# Side-chain replacements in a nanobody against a bacterial 4Fe-4S ferredoxin-type protein

The target is a bacterial protein containing a 4Fe-4S ferredoxin-type domain, and the sequence used here may be just one domain of it. The site is an almost entirely helical surface, where glutamines and charged side chains lie among leucines and alanines.

Target sequence: MGYHEWKSCIDACLQCAAVCNHCAASCTQEDDVNMMANCIALDMQCAAVCYTAAQLMSMGSDKAKAMCVICAELCEACGNECGKHDMKHCQECSQLCLACAQECRKMAA

Starting nanobody: DVQLQESGGGLVQAGGSLRLSCAASGSLLRYGVKGWWRQAPGKEREFVARITYNGDIKLADSVKGRFTISIDSAENTLALQMNRLKPEDTAVYYCFAARSRLYWGQGTQVTVSS

Folding the sequences together gives this model.
Amino acid sequence: MGYHEWKSCIDACLQCAAVCNHCAASCTQEDDVNMMANCIALDMQCAAVCYTAAQLMSMGSDKAKAMCVICAELCEACGNECGKHDMKHCQECSQLCLACAQECRKMAA
Amino acid sequence: DVQLQESGGGLVQAGGSLRLSCAASGSLLRYGVKGWWRQAPGKEREFVARITYNGDIKLADSVKGRFTISIDSAENTLALQMNRLKPEDTAVYYCFAARSRLYWGQGTQVTVSS
Repeated sequence: MGYHEWKSCIDACLQCAAVCNHCAASCTQEDDVNMMANCIALDMQCAAVCYTAAQLMSMGSDKAKAMCVICAELCEACGNECGKHDMKHCQECSQLCLACAQECRKMAA
Repeated sequence: DVQLQESGGGLVQAGGSLRLSCAASGSLLRYGVKGWWRQAPGKEREFVARITYNGDIKLADSVKGRFTISIDSAENTLALQMNRLKPEDTAVYYCFAARSRLYWGQGTQVTVSS
């Protein structure tokens, strides 16, 4: 129970965590890093909760659904913030974060 | 297999219009985020437009005011209407869908002659 049933959400979280870390690192290389500060902060938070959510779901934890509620909120915030920017890494992150938020809401329901 | 299939590309003169379509199998267009990216020769793939499951639309600044993205739920297709085309719009256009991962079509060539 848990791992196989939640596989779609687990995969979304792991991919979202990876792209958020890539986006945060890429944002630090932009000429105007101060403009990217909110994106970086949300990327780091989103990655952390996505790894945790994936872990709890994989273990069948009875806390997985509660973690997915938090994960969905942070992924949506991150997706909306990164989506303001046309850079490739920002749009890749935004699109996967928004999709991950939807997967997490389905899991938590 | 999950499939995204682009159509509608071709050769057009500057100032002209094209409408791209993307047919999806299954429920890919009902959930997640879907849209269009493009890749010009020798360049990295770049974002063009996307629409979320809530209907929120974002267009890249370079195409704002010229391109429109829409979903036809009856035909399960994603469309990109491209007006006032410029030579700089010449690229392979890829349909994508993001859900648990990214799904990509094979691409359709758009060529805008001056």

All structures and outcomes here are computed, and none has been checked by experiment. Residues are numbered sequentially along each chain, not by an antibody scheme.

At the start, the nanobody touches the target with its framework and all three CDR loops. Its Val33, Trp37, Arg50 and Phe96 gather around target Gln95, while Tyr31, Gly32 and Tyr53 meet target Gln102. Each design makes one replacement in the working design, meaning the best so far, and is compared with it.

## Tyr31Asn

With Tyr31Asn in CDR1, predicted binding is essentially unchanged. The tyrosine rests against target Gln102, whereas asparagine hydrogen-bonds to it, as one amide readily does with another. Elsewhere, binder Arg99 loses its salt bridge to target Glu103. These changes may offset each other or simply matter little, and Tyr31 stays.

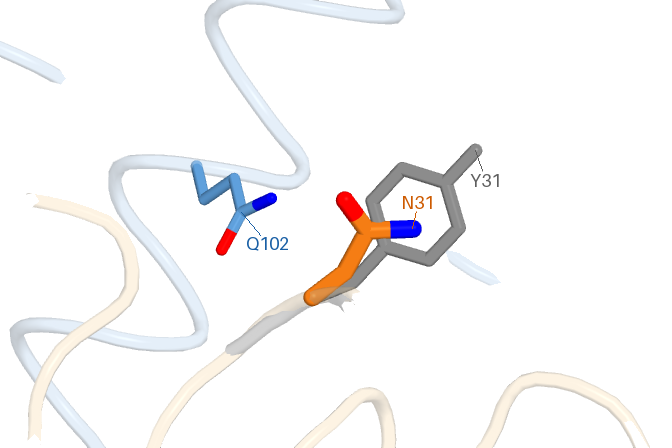
Tyr31Asn beside target Gln102, with the old side chain in gray, the new one in orange and the target in blue. Only one of the repeated predictions is pictured each time, with dashes for its possible hydrogen bonds; only those that persist from model to model count as bonds in the text.

## Phe96Tyr

Phe96Tyr, in CDR3, ranks about level with the working design. The ring still lies against target Gln95, and the added hydroxyl brings a hydrogen bond to it. However, binder Trp37 stops packing against that glutamine, so one interaction may just be replacing another. The working design keeps Phe96.

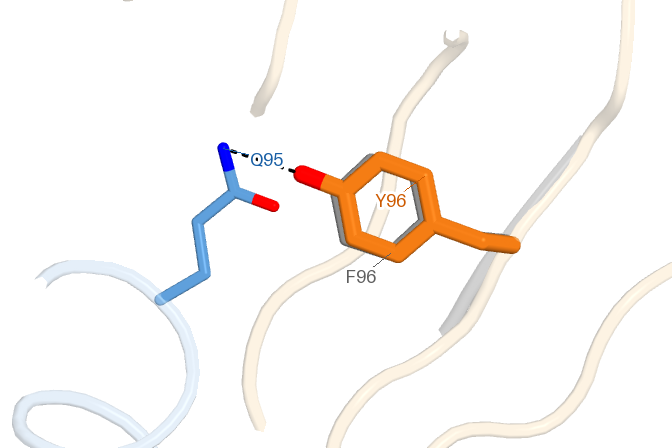
Phe96Tyr with target Gln95.

## Arg101Ser

The predicted effect of Arg101Ser, also in CDR3, is neutral. Arginine only grazes target Gln15 and Leu96, and serine retains a faint contact with Gln15. Binder Phe47 gains contact with target Gln95, to no evident benefit. The long, charged side chain seems to contribute little, and the replacement is not kept.

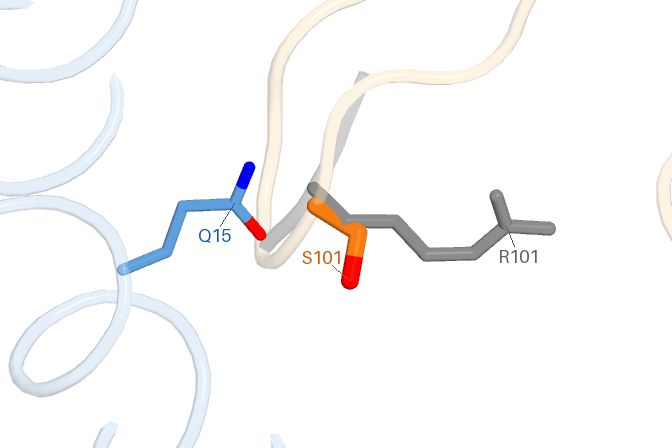
Arg101Ser near target Gln15.

## Leu29Asp

Leu29Asp, in CDR1, is predicted to strengthen binding greatly. Leucine has no consistent contact with the target, and aspartate only brushes target Gln102, so direct contacts do not explain the gain.

The clearer changes are in CDR2. Binder Tyr53 now hydrogen-bonds to target Glu76 and leans on Leu98, and binder Lys58 hydrogen-bonds to the backbone of target Gly83. In CDR3, Ser100 loses contact with target Ser8. Exchanging a hydrophobic side chain for a short, charged one may alter how CDR1 sits, and with it the pose of the nanobody. Asp29 enters the working design.

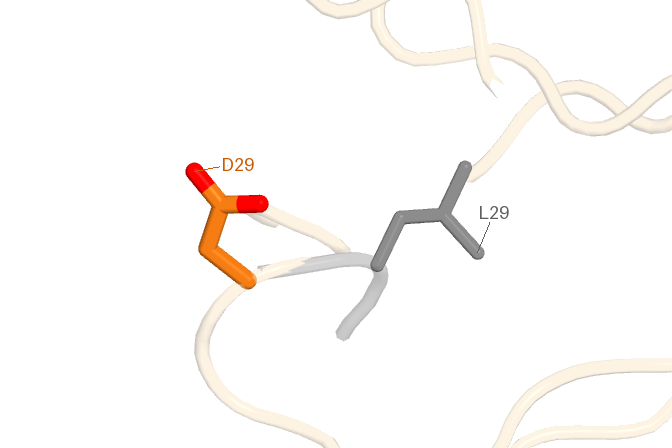
Leu29Asp, with the old binder laid onto the new pose and no target residue close enough to be drawn.

## Gly32Thr

Predicted affinity decreases with Gly32Thr in CDR1. Glycine hydrogen-bonds through its backbone to target Gln102, while threonine instead presses against target Leu98, Ala99 and Gln102. Binder Tyr53 gains a hydrogen bond to Gln102, but loses those to target Glu76 and Arg105, along with its contact with Leu98. Threonine branches right next to the backbone and may fit awkwardly against the helix. Gly32 stays.

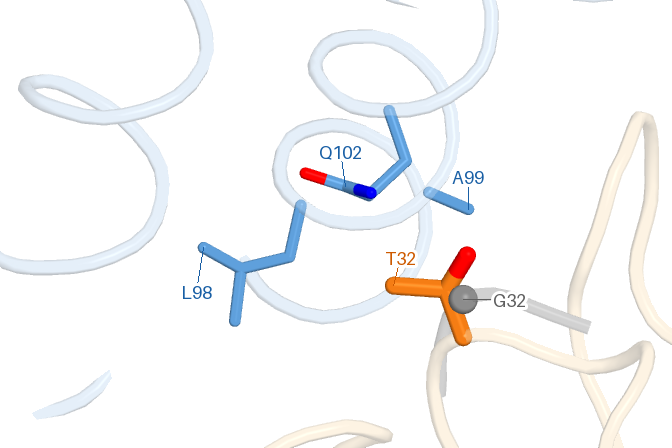
Gly32Thr with target Leu98, Ala99 and Gln102.

## Arg30Asp

Arg30Asp reverses a charge in CDR1 and leaves predicted binding about the same. Arginine skims target Gln102, Glu103 and Lys106, and the aspartate variant makes a backbone hydrogen bond to Lys106. With both an acidic and a basic target residue nearby, neither charge may have an advantage. Arg30 is retained.

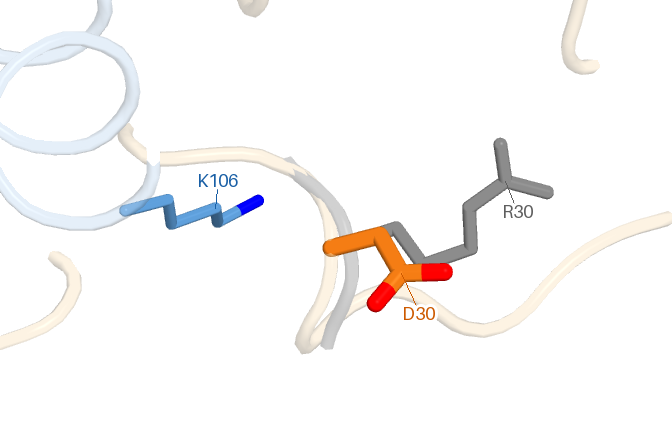
Arg30Asp beside target Lys106.

## Val33Leu

Val33Leu, in CDR1, is predicted to weaken binding severely. Valine sits against target Gln95 and Leu98, in the middle of the site. With leucine, the complex cannot be modelled with confidence, so there are no reliable new contacts to compare. Both side chains are hydrophobic, which suggests a problem of shape: leucine reaches farther and may not fit the space. The working design keeps Val33.

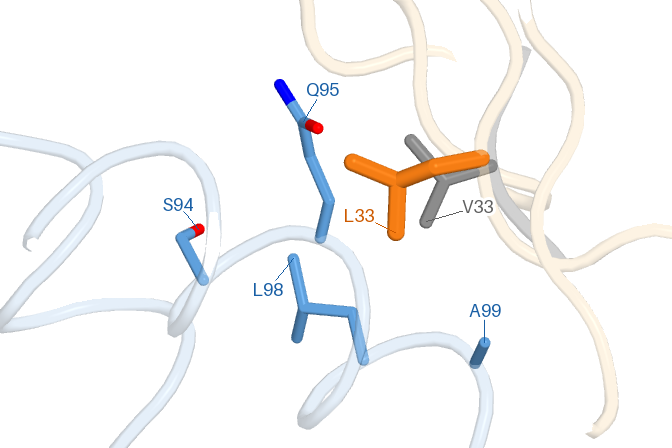
Val33Leu with target Ser94, Gln95, Leu98 and Ala99.

## Leu102Phe

With Leu102Phe in CDR3, predicted binding is improved. Leucine contacts only target Leu96, while phenylalanine spreads across target Glu92, Gln95 and Leu96. A broad, flat ring can cover both a hydrophobic residue and the carbon stems of its polar neighbours, which plausibly explains the gain.

Binder Phe47 and Arg50 also pick up contact with target Gln95, although Tyr53 loses its contact with target Leu98 and its hydrogen bond to Arg105. Phe102 joins Asp29 in the working design.

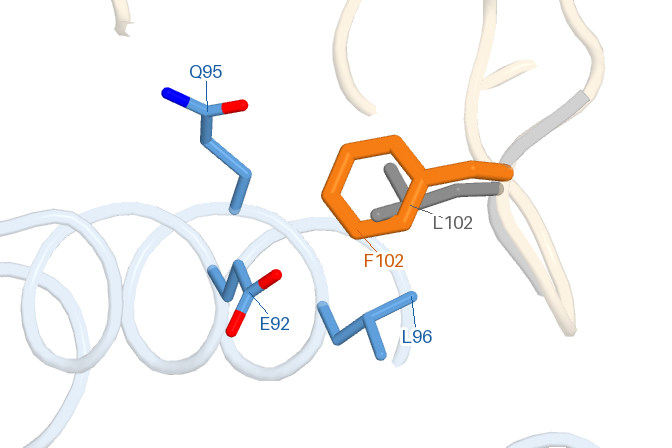
Leu102Phe with target Glu92, Gln95 and Leu96.

## Gly32His

Gly32His makes no clear difference to predicted affinity. In place of glycine's backbone hydrogen bond to target Gln102, histidine lies against target Ala99, Gln102 and Glu103 and hydrogen-bonds to Glu103. Binder Tyr53 regains its bond to target Arg105, and binder Ser100 forms one to the backbone of target Ser8.

Histidine is larger than threonine, so size alone cannot govern this position. Its flat, polar ring may suit the surroundings better, but the extra contacts bring no advantage over Gly32, which stays.

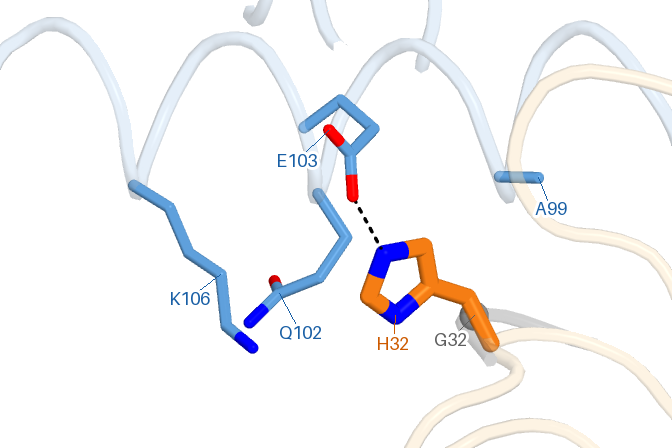
Gly32His with target Ala99, Gln102, Glu103 and Lys106.

## Phe102Ile

For Phe102Ile, the predicted effect is negative. Isoleucine keeps the contact with target Leu96 but gives up Glu92 and Gln95, and binder Phe47 and Arg50 lose their contacts with Gln95 too. This undoes much of what Leu102Phe brings, supporting the idea that the ring's reach matters beyond hydrophobicity alone. Phe102 is retained.

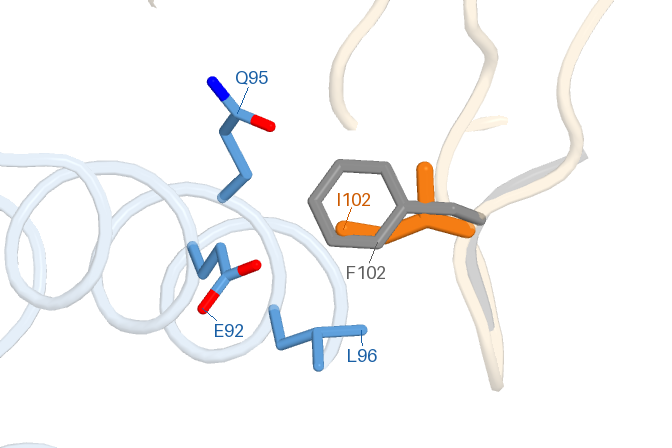
Phe102Ile with target Glu92, Gln95 and Leu96.

## Arg50Gln

Predicted affinity decreases sharply with Arg50Gln in CDR2. Arginine lies against target Gln95, whereas the shorter, neutral glutamine finds no stable contact. The losses spread: binder Val33 leaves target Ala99, Phe47 leaves target Gln95, and Glu44 loses its salt bridge to target Lys88. Arginine may help seat this whole face, though this design cannot separate the roles of length and charge. Arg50 stays.

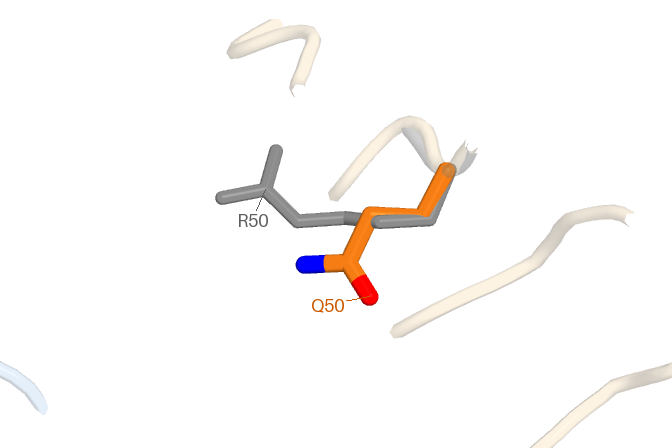
Arg50Gln, with the old binder laid onto the new pose and no target residue near enough to be shown.

## Arg99Leu

Arg99Leu, in CDR3, ranks much the same as the working design. Here arginine rests against target Glu103 without the salt bridge seen at the start, and leucine makes the same kind of contact. A hydrocarbon surface seems sufficient, with little need for the positive charge. The replacement is not carried forward.

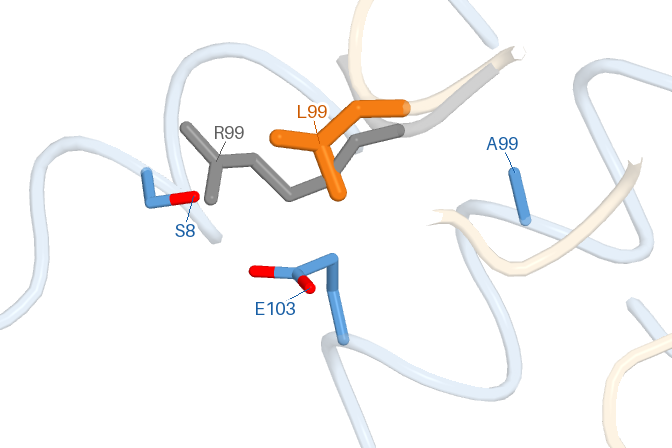
Arg99Leu with target Ser8, Ala99 and Glu103.

## Arg101Met

Predicted binding is unchanged by Arg101Met. Arginine and methionine both make only a glancing contact with target Leu96, so the hydrophobic side chain gains no real packing. Together with the serine result, this suggests a permissive position at the rim of the interface. Arg101 remains.

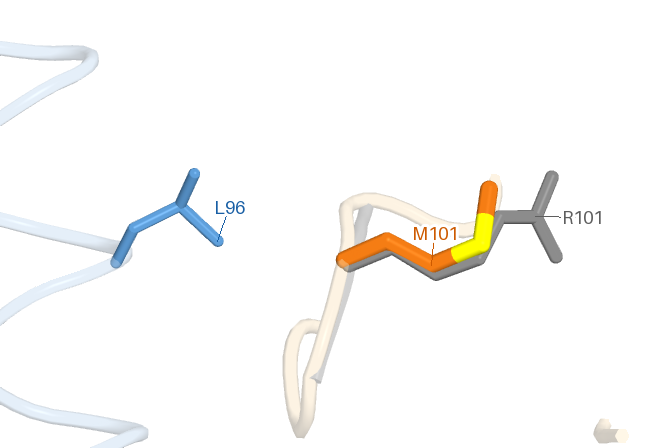
Arg101Met near target Leu96.

## Tyr31His

Tyr31His has no appreciable effect on predicted affinity. In this working design the tyrosine only brushes target Gln102, and the smaller histidine ring does likewise. Binder Lys58 gains some packing against target Gly83. As with asparagine, the target seems to ask little of this side chain, and Tyr31 stays.

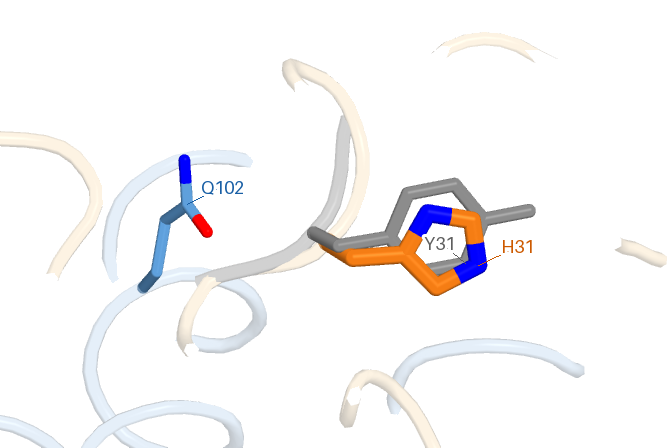
Tyr31His beside target Gln102.

## Tyr53Ala

Tyr53Ala, in CDR2, ranks about even with the working design. Tyrosine hydrogen-bonds to target Glu76 and lies against Gln102, while alanine keeps only a faint contact with Gln102. The backbone hydrogen bond from binder Gly32 to that glutamine also disappears.

The contacts do not explain why these losses cost so little. The result does make it doubtful that the Glu76 bond accounts for the gain from Leu29Asp. The working design keeps Tyr53.

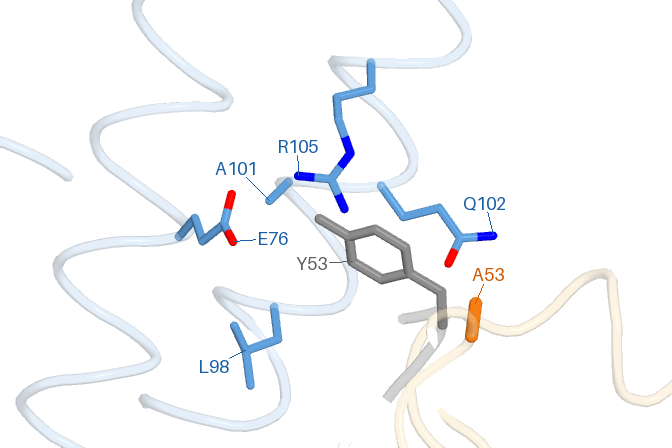
Tyr53Ala with target Glu76, Leu98, Ala101, Gln102 and Arg105.

## Gly32Leu

The predicted effect of Gly32Leu is strongly negative. Leucine sits against target Ala99 and Gln102, replacing glycine's backbone hydrogen bond. Losing that bond is unlikely to be the cause, since the histidine and Tyr53Ala designs manage without it. More plausibly, a bulky, branched aliphatic group fits poorly here and, unlike histidine, offers nothing to the nearby polar side chains. Gly32 is retained.

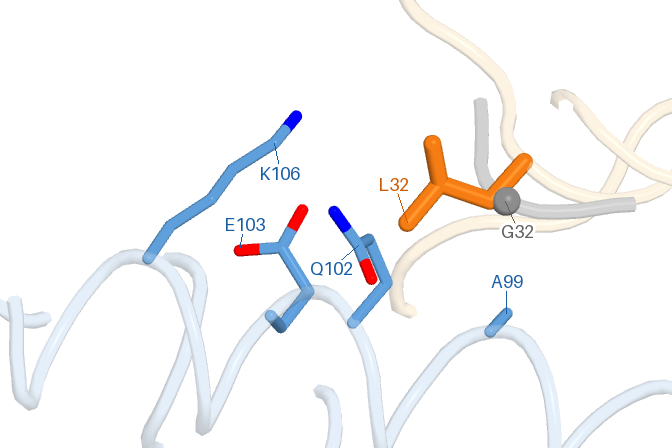
Gly32Leu with target Ala99, Gln102, Glu103 and Lys106.

## Arg30Asp with Phe102 present

Made in the working design that now carries Phe102, Arg30Asp leaves predicted binding unchanged. Both arginine and aspartate merely skim target Gln102, Glu103 and Lys106, and the earlier backbone hydrogen bond does not appear. The two results agree that charge matters little here, and Arg30 stays.

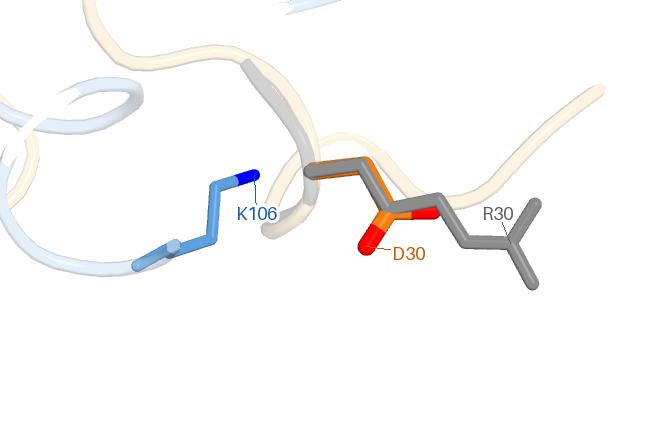
Arg30Asp near target Lys106.

## Gly32Ser

With Gly32Ser, predicted affinity holds steady. Serine rests against target Gln102 in place of glycine's backbone hydrogen bond. It differs from threonine by only a methyl group, which fits the idea that aliphatic branching is unwelcome here, although the two are tested in different working designs. Gly32 is kept.

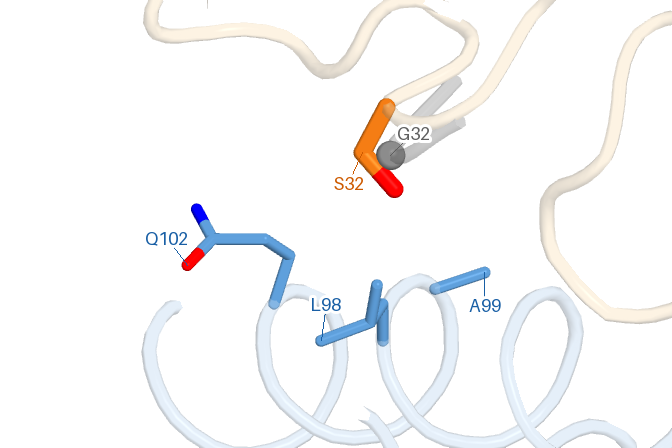
Gly32Ser with target Leu98, Ala99 and Gln102.

## The final design

The best design overall carries Leu29Asp and Leu102Phe. It ranks far better than the starting nanobody, and its interface is predicted with confidence.

Final nanobody: DVQLQESGGGLVQAGGSLRLSCAASGSLDRYGVKGWWRQAPGKEREFVARITYNGDIKLADSVKGRFTISIDSAENTLALQMNRLKPEDTAVYYCFAARSRFYWGQGTQVTVSS

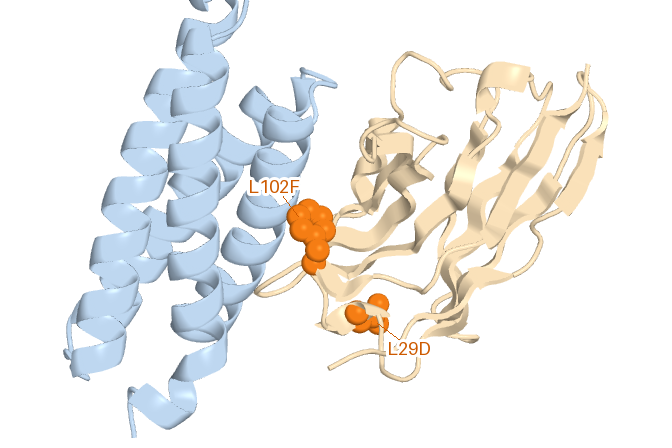
The whole final complex, with the target in pale blue, the binder in pale orange and the side chains that differ from the start as orange spheres.

## What this target wants from a binder

The predictions favor close packing around target Gln95, which binder Val33, Trp37, Phe47, Arg50, Phe96 and Phe102 all touch. Among the side chains tried, they prefer compact valine at binder position 33, long, basic arginine at 50, and an aromatic ring at 102 that spans target Glu92, Gln95 and Leu96. Phenylalanine and tyrosine serve equally at binder position 96. Aspartate is strongly favored over leucine at 29, apparently for an indirect reason.

The framework also carries part of the modelled interface. Trp37 hydrogen-bonds to target Gln95, Phe47 covers target Gln91, and Glu44 pairs with target Lys88. These residues are never replaced, so their importance is inferred from contacts alone.

Binder position 32 accepts glycine, serine or histidine, while positions 30, 31, 53, 99 and 101 tolerate the replacements tried without a predicted gain. The predictions argue against threonine or leucine at 32, leucine at 33, glutamine at 50 and a smaller aliphatic side chain at 102. Overall, they favor a good fit against the helix bearing target Gln95, and give little reward for additional hydrogen bonds alone.